# Side-chain choices in a nanobody against ribonuclease 3

The target is ribonuclease 3 (rnc) from Chlorobium luteolum: MEPLWHKLSALPFFSSRPEKWEGSGAPPSLTAFIRSLFKGKALSLELYATALTHRSMVHDTTAPEITRSNQRLEFLGDSVLGLIISEYLYRRFPEGTEGELSSYRAKIVNGKSLAGFARNLDLGIHLIIGESADQQRIRTSTSTLADAFEALTGAIYLDRGLDAVREFIEEQIIDSPAFEAMVSTENNHKSRLIEHTQSHQLPPPVYTVLSEEGAEHEKTFTIEVSCNGRRLGRGTALRKKDAEQLAAEEAMGALERALTGDVAEDTPAPEETGRG

The starting binder is a nanobody (VHH): EVQLVESGGGLVQAGGSLRLSCAASGFTFSFWAVGWYRQAPGKQRVVVASIYSGGKENYPDSVKGRFTISRDNAKNTVYLQMNSLKPEDTAVYYCAKEIWSGRFYDHWGQGTQVTVSS

Backbone model:
């Protein structure tokens, strides 16, 4: 089925188009948007229009030719995005554990993050939404925006393959200002402590909540880490995970002081830094 | 078997131009980024140009404006046009199959020597 604007654009010297877009084809603003993603050339505008078609368009009486929404492209795009992000993380962090890589991927490909990337693209204004649906609510919905980002990824994959997805993801995610904060390893002292204990054949660290103080909204946790029965560090923070990181940071400092010959109040840990 | 075969190297005077070519086989060329790297004697191999399958190009500042990468997906070939050559461009130039253009390589060829005389 061919949309009306496509038929009109095929006529010689006919330059005007209907102001309001109707039907299954790409609206004019979507055409410009897709061309901006790929340096001015679009290969399959219909596929990208489908990626931005909200489920409310299915059975909409003003566009009866639209029989599918972006849901199948979202299904595909979810897998493609996971693959591409996993591939990047695997190569970017060759010393990363599976757990660290999984944690980074979860921070990047969750609904909140994907909706943020979709907002950076202004994806909401390009959504094709049923006439009777609540336009403003749908265009700003976190789940709708995340789904559209995944569907767009699926469309890029089908239209241009994995390398085009890498190009797109580099521009929108890898090079974004927020990305480095999502994957920072400088403050992951828990992982450093685990690696230390493993390299020295010690039992894994044990974290114990020592106290919880304060009102619900201002509650603080004090957590202590021990290795092989020796208390090595404490941390206090508003979240248990943050307190654990602070405890691990102190423990790593204590282990390093013992290695340099400083007087340690705890039993010195075996030397490990000369391996690396 | 992935193969990358560079050609077009040689001796050229400073200020001159040279065009390198790389014939790729053994993989689906249009699915991968490709790039050019160079290695001067006693130095590390560094990227000098890279290109995604869709055509987005990347260059370090040292060659930007002088070097141009291009690719022909129908011929499985990547090119490096080098203009305004300088003696410090003297190196072995390698073509590479890349994953994430200019960031990670997967395979590279045997290289072709470029020598720029003053």
């Amino acid at each position: 089925m061919e949309p009306l604007w496509h038929k009109l654009s095929a006529l010689p010297f006919f330059s005007s188009r209907p102001e309001k877009w109707e039907g299954s084809g790409a609206p004019p603003s979507l055409t410009a948007f897709i061309r901006s993603l790929f340096k001015g050339k679009a290969l399959s505008l219909e596929l990208y229009a489908t990626a931005l078609t909200h489920r409310s368009m299915v059975h909409d009486t003003t566009a009866p030719e639209i029989t599918r929404s972006n849901q199948r492209l979202e299904f595909l795009g979810d897998s493609v995005l996971g693959l591409i992000i996993s591939e990047y993380l695997y190569r970017r962090f060759p010393e990363g554990t599976e757990g660290e890589l999984s944690s980074y991927r979860a921070k990047i490909v969750n609904g909140k993050s994907l909706a943020g990337f979709a907002r950076n693209l202004d994806l909401g204004i390009h959504l094709i939404i049923g006439e009777s649906a609540d336009q403003q609510r749908i265009r700003t919905s976190t789940s709708t925006l995340a789904d559209a980002f995944e569907a767009l990824t699926g469309a890029i994959y089908l239209d241009r393959g994995l390398d085009a997805v890498r190009e797109f993801i580099e521009e929108q995610i890898i090079d974004s200002p927020a990305f480095e904060a999502m994957v920072s390893t400088e403050n992951n002292h828990k992982s450093r402590l685990i690696e230390h204990t493993q390299s020295h054949q010690l039992p894994p660290p044990v974290y114990t909540v020592l106290s919880e103080e304060g009102a619900e909204h201002e509650k603080t946790f004090t957590i202590e880490v021990s290795c092989n029965g020796r208390r090595l560090g404490r941390g206090t923070a508003l979240r248990k995970k943050d307190a654990e990181q602070l405890a691990a940071e102190e423990a790593m400092g204590a282990l390093e002081r013992a290695l340099t010959g400083d007087v340690a109040e705890d039993t010195p840990a075996p030397e490990e830094t000369g391996r690396g | 078997e992935v193969q990358l075969v560079e050609s077009g190297g040689g001796l050229v005077q400073a200020g001159g131009s040279l065009r390198l070519s790389c014939a790729a086989s053994g993989f689906t060329f249009s699915f991968w980024a490709v790039g050019w790297y160079r290695q001067a004697p006693g130095k590390q191999r560094v990227v000098v140009a890279s290109i995604y399958s869709g055509g987005k190009e990347n260059y370090p500042d040292s060659v930007k404006g002088r070097f141009t990468i291009s690719r022909d997906n129908a011929k499985n070939t990547v090119y490096l046009q080098m203009n305004s050559l300088k003696p410090e461009d003297t190196a072995v130039y390698y073509c590479a199959k890349e994953i994430w253009s200019g960031r990670f390589y997967d395979h590279w060829g045997q290289g072709t020597q470029v020598t720029v005389s003053s």

Residues are numbered sequentially along each chain, without an antibody numbering scheme. All structures and binding effects here are computed, not measured.

The site is mostly helical. One stretch of the target supplies I84, E87, Y88, R91 and R92, and another, rich in acidic residues, runs from D163 to D175. Of the nanobody's binding loops, CDR1 lies beside target D163, CDR2 follows the acidic stretch, and CDR3 reaches both stretches. Each variant below is a mutation of the binder, made in the best design so far and compared with it.

## 1. R103->Y

Bottom line on R103->Y: much poorer predicted binding. In the starting design, this CDR3 arginine rests against target E170 and forms salt bridges with both E170 and D175. With tyrosine, the nanobody has no reliable placement on the target, so there are no new contacts to interpret. A neutral ring probably cannot replace a positive charge between acidic side chains. R103 stays.

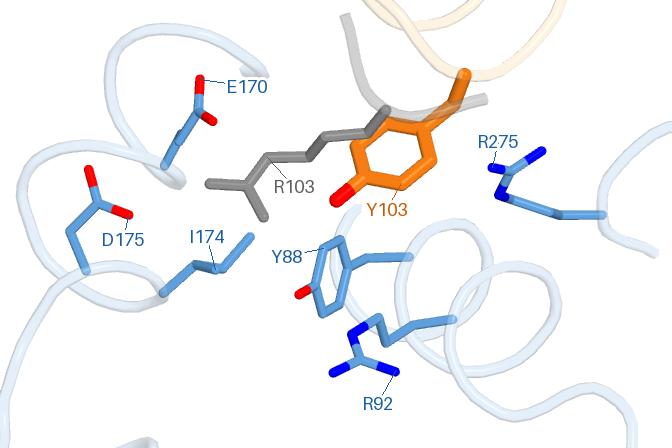
R103->Y, with the old side chain in gray, the new one in orange, and target residues including Y88, E170 and D175 in blue. Throughout, dashed lines are the polar contacts of just the one model drawn; only those that persist from model to model count as bonds in the text.

## 2. W32->H

W32->H appears, in the prediction, to impair binding to the target. The CDR1 tryptophan only grazes target D163 and R166, yet the histidine variant cannot be positioned with any certainty. Such light contacts do not explain the loss, though the smaller, more polar ring may support the loop less well. The starting design remains the best so far.

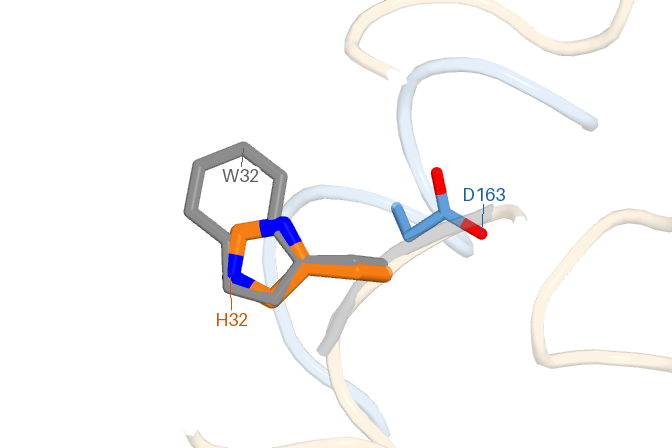
W32->H near target D163, with the old binder laid onto the new pose.

## 3. W32->Y

For the W32->Y variant, the predicted binding affinity improves. Tyrosine keeps the faint contact with target D163 and gives up the one with R166, so no new interaction accounts for the gain. Its six-membered aromatic ring may simply fit CDR1 better than either tryptophan or histidine. Y32 is carried forward.

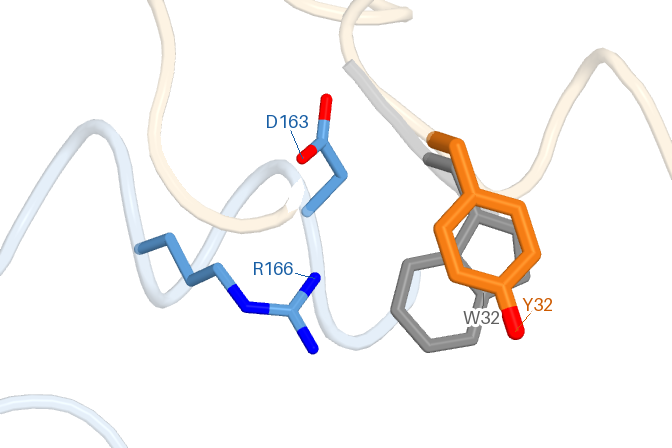
W32->Y beside target D163 and R166.

## 4. S53->G

S53->G makes modelled binding much weaker. This CDR2 serine sits against target D163 and hydrogen-bonds to it through both side chain and backbone. The glycine variant yields no dependable complex. Glycine removes the hydroxyl and frees the backbone, which plausibly disturbs both kinds of bond at once. S53 is retained.

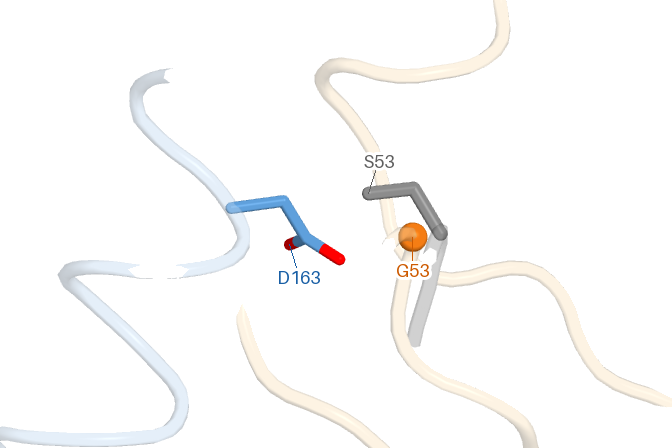
S53->G beside target D163.

## 5. F31->R

F31->R is expected to leave binding about as it is. The CDR1 phenylalanine brushes target D163 and R166, and arginine is similarly peripheral, skimming R160, G161 and D163.

Elsewhere, binder G54 gains a backbone hydrogen bond to target E167, and binder R103 trades its packing against target E170 for packing and a hydrogen bond with Y88. Binder I99 loses contact with target E87, as does binder F104 with target R92. These changes may roughly cancel. The mutation is not carried forward.

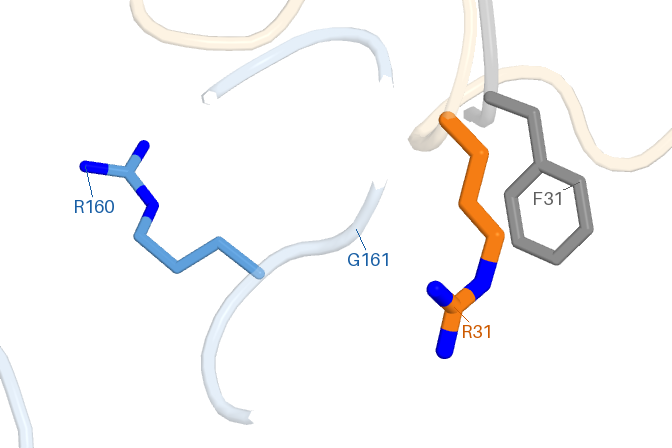
F31->R with target R160 and G161.

## 6. Y32->L

The Y32->L variant of the binder loses much of its predicted affinity. Tyrosine has only a glancing contact with target D163, but with leucine the binding arrangement becomes uncertain. Direct contacts again offer little explanation. Taken together, the variants at this CDR1 position suggest that a sizeable aromatic ring helps shape the loop. Y32 stays.

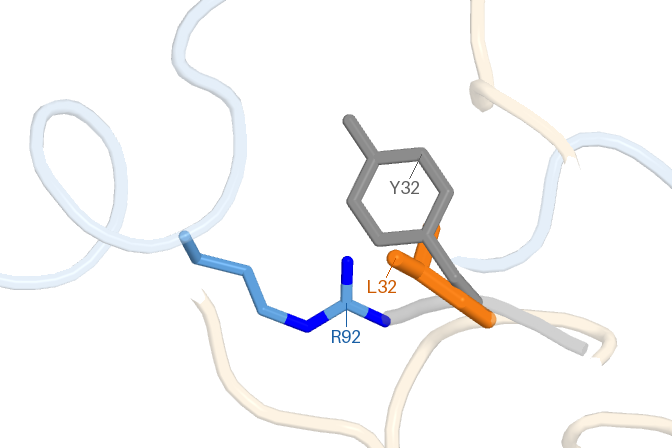
Y32->L with target R92, the old binder overlaid on the new pose.

## 7. Y52->W

Bottom line on Y52->W: far poorer computed binding. In the best design so far, this CDR2 tyrosine lies across target D163, R166, E167 and E170, and hydrogen-bonds to E170. No trustworthy pose emerges with tryptophan. It is bulkier and lacks the hydroxyl, so it probably cannot reproduce the same fit and bond geometry. Y52 is kept.

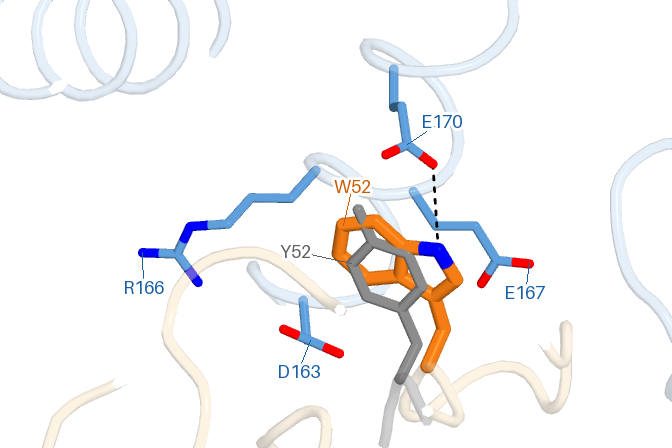
Y52->W among target D163, R166, E167 and E170.

## 8. K56->R

In the model, K56->R appears to impair binding to the target. The CDR2 lysine leans on target E167 and forms a salt bridge with E170. Arginine still meets E167 and hydrogen-bonds to its backbone, but it lacks the salt bridge and comes close to the like charge of target K39.

The whole nanobody also shifts. Its R103, F104 and Y105 gain contacts with target Y88, P270 and E272, respectively. However, binder Y52 loses its packing against target R166 and E170, and binder S53 loses its backbone bond to target D163. Repulsion and a loosened CDR2 likely outweigh the gains, even though the mutation conserves charge. K56 remains.

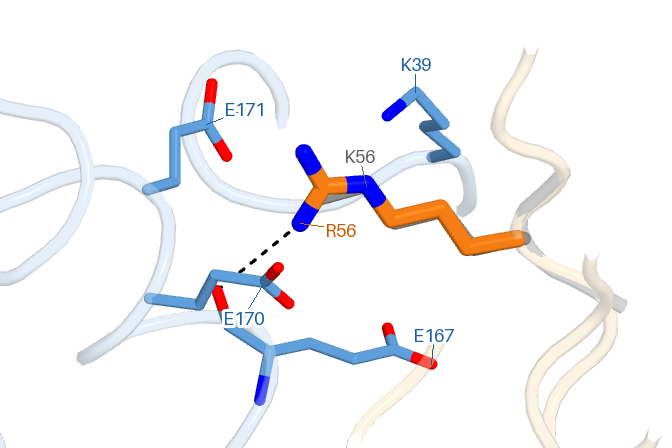
K56->R with target K39, E167, E170 and E171, the old binder laid onto the new pose.

## 9. F31->D

For the F31->D variant, the computed binding affinity improves. Like phenylalanine, aspartate makes only marginal contact with target D163 and R166. The addition is in CDR2, where binder G54 gains a backbone hydrogen bond to target K41. A small acidic residue may suit this edge of CDR1 better than the larger phenylalanine or arginine, but it forms no salt bridge, and the benefit could be indirect. D31 joins Y32 in the best design so far.

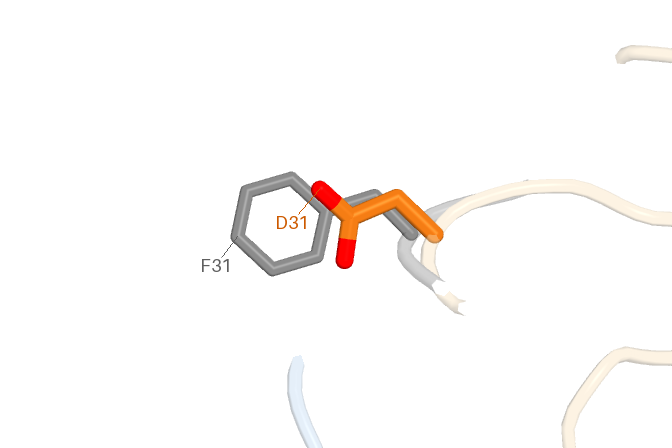
A close-up of F31->D on the binder.

## 10. W100->K

W100->K makes predicted binding far weaker. This CDR3 tryptophan spans both stretches of the site, nestling against target I84, Y88, R166, I169, E170 and I174 while hydrogen-bonding to E87. The lysine variant has no convincing placement. Although there are acids nearby, a slender, charged chain is probably a poor substitute for a broad ring among the target's isoleucines and tyrosine. W100 stays.

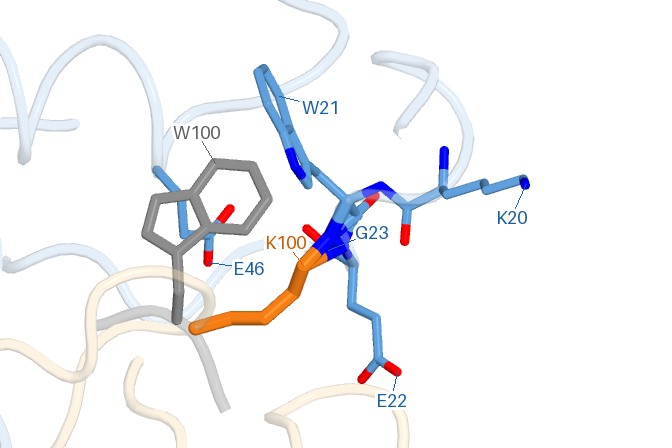
W100->K with target K20, W21, E22, G23 and E46, the old binder overlaid on the new pose.

## 11. I99->G

I99->G is expected to weaken binding greatly. The CDR3 isoleucine fits against target E87, R91 and R166, charged residues whose carbon stems offer nonpolar surface. With glycine, the complex is poorly defined. Removing the side chain likely leaves a gap and may loosen the loop that holds the binder's neighboring W100. I99 is retained.

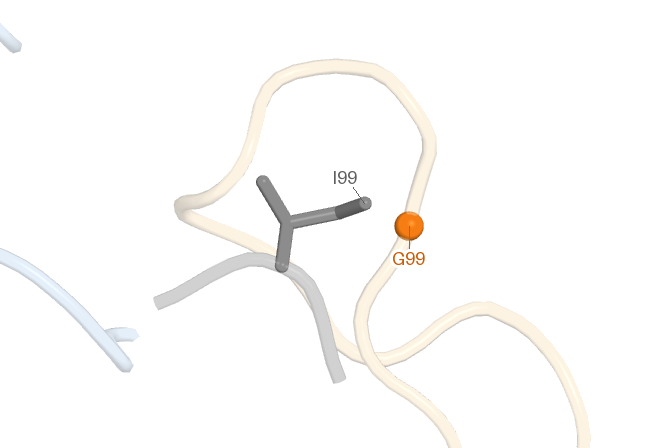
I99->G, with the old binder laid onto the new pose.

## 12. N58->K

The N58->K variant of the binder gains predicted affinity. The CDR2 asparagine scarcely reaches target E170, whereas lysine forms a salt bridge with it and lies against target Q201. Binder V46 also gains contact with target P203, and binder R103 adds packing and a backbone hydrogen bond with target Q198.

Lysine's length and charge seem to suit the acidic helix while helping extend the interface toward the target's Q201 loop. K58 is carried forward with D31 and Y32.

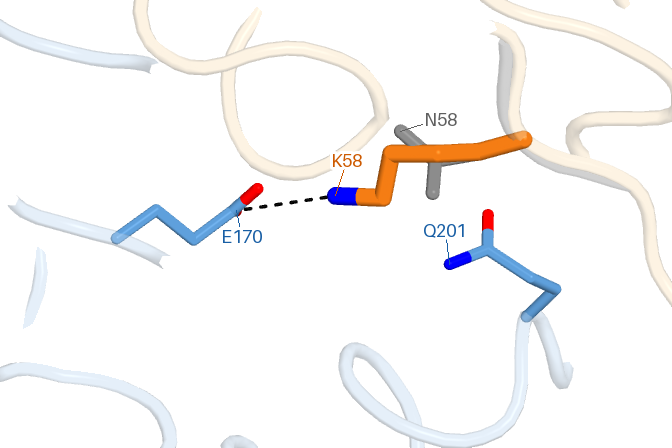
N58->K with target E170 and Q201, the old binder overlaid on the new pose.

## 13. D106->Q

Bottom line on D106->Q: predicted binding essentially unaffected. The CDR3 aspartate forms a salt bridge with target R91, which glutamine only brushes, and binder I99 also loses its packing against that arginine. Meanwhile, binder G54 gains a backbone-to-backbone hydrogen bond with target G40, and binder E57 gains a salt bridge with target K39. These CDR2 additions may offset the CDR3 losses. With no clear advantage in the change, D106 stays.

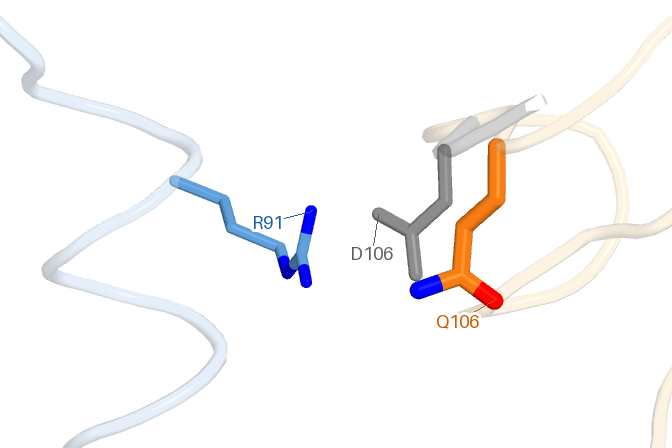
D106->Q beside target R91.

## 14. D106->N

D106->N appears to impair modelled binding to the target severely. Asparagine has nearly the shape of aspartate but lacks the charge for a salt bridge with target R91, and the variant's pose is unreliable. Lost charge cannot be the whole reason, because neutral glutamine is tolerated. Perhaps the longer glutamine permits a compensating adjustment that asparagine does not, but the contacts leave this open. D106 is kept.

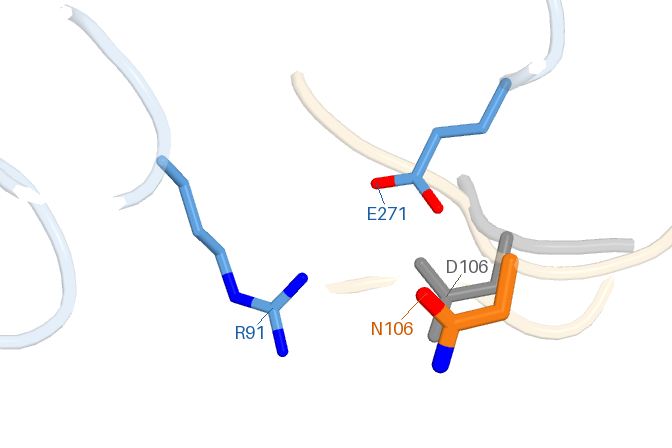
D106->N with target R91 and E271, the old binder laid onto the new pose.

## 15. F104->L

For the F104->L variant, the predicted binding affinity declines sharply. This CDR3 phenylalanine rests against target Y88, R91 and R92, and the leucine variant settles into no credible arrangement. Flat aromatic rings pair well with other rings and with arginine side chains, so hydrophobicity alone is probably not enough here. F104 stays.

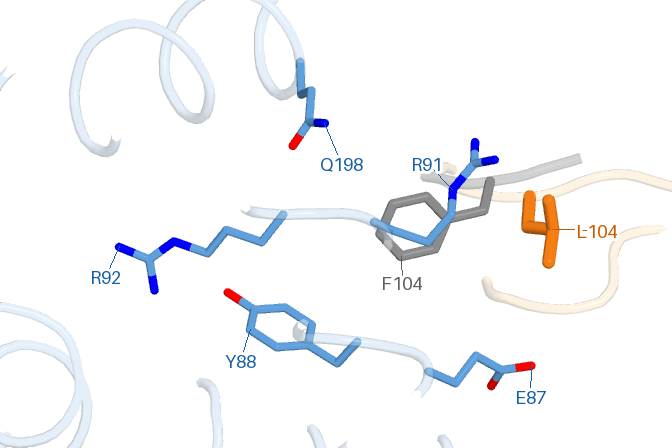
F104->L among target E87, Y88, R91, R92 and Q198.

## The resulting design

The best design overall combines F31->D, W32->Y and N58->K: EVQLVESGGGLVQAGGSLRLSCAASGFTFSDYAVGWYRQAPGKQRVVVASIYSGGKEKYPDSVKGRFTISRDNAKNTVYLQMNSLKPEDTAVYYCAKEIWSGRFYDHWGQGTQVTVSS

It is predicted to bind far better than the starting nanobody, although confidence in its modelled interface is only moderate. The framework takes part too: binder Q44 meets target V206, binder V46 meets target P203, and binder V47 and P60 meet target Q201. Binder K56 still rests on target E167, but the lysine paired with target E170 is now binder K58.

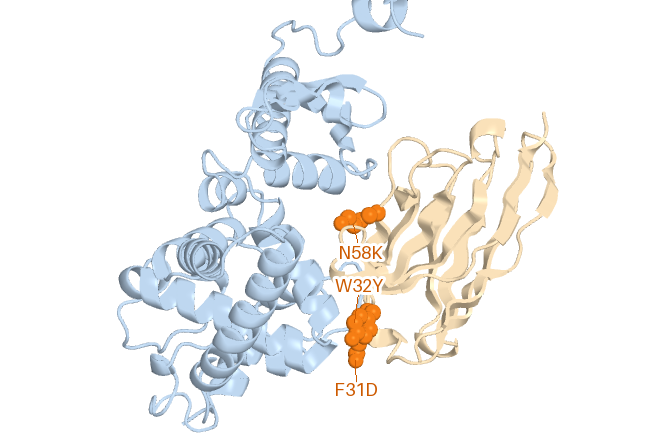
The whole final complex, with the target in pale blue, the binder in pale orange, and the side chains changed by F31->D, W32->Y and N58->K as orange spheres.

## What this target wants from a binder

The predictions favor a hydrophobic and aromatic core in CDR3. Binder W100 covers the patch around target I84, Y88, I169 and I174, with binder I99 adding aliphatic bulk and F104 a flat ring. Along the acidic stretch, they favor hydroxyl groups and well-placed positive charges: binder S53 for target D163, binder Y52 and K58 for target E170, and binder R103 for target E170 and D175. In CDR1, aspartate at 31 and tyrosine at 32 fare best among the residues tried, despite little direct contact.

They disfavor glycine at binder positions 53 and 99, lysine at 100, tyrosine at 103, and histidine or leucine at 32. They also warn against assuming that similar residues are interchangeable, since Y52->W, K56->R, F104->L and D106->N all reduce predicted binding. At binder position 106, aspartate pairs with target R91, and glutamine is a tolerated alternative.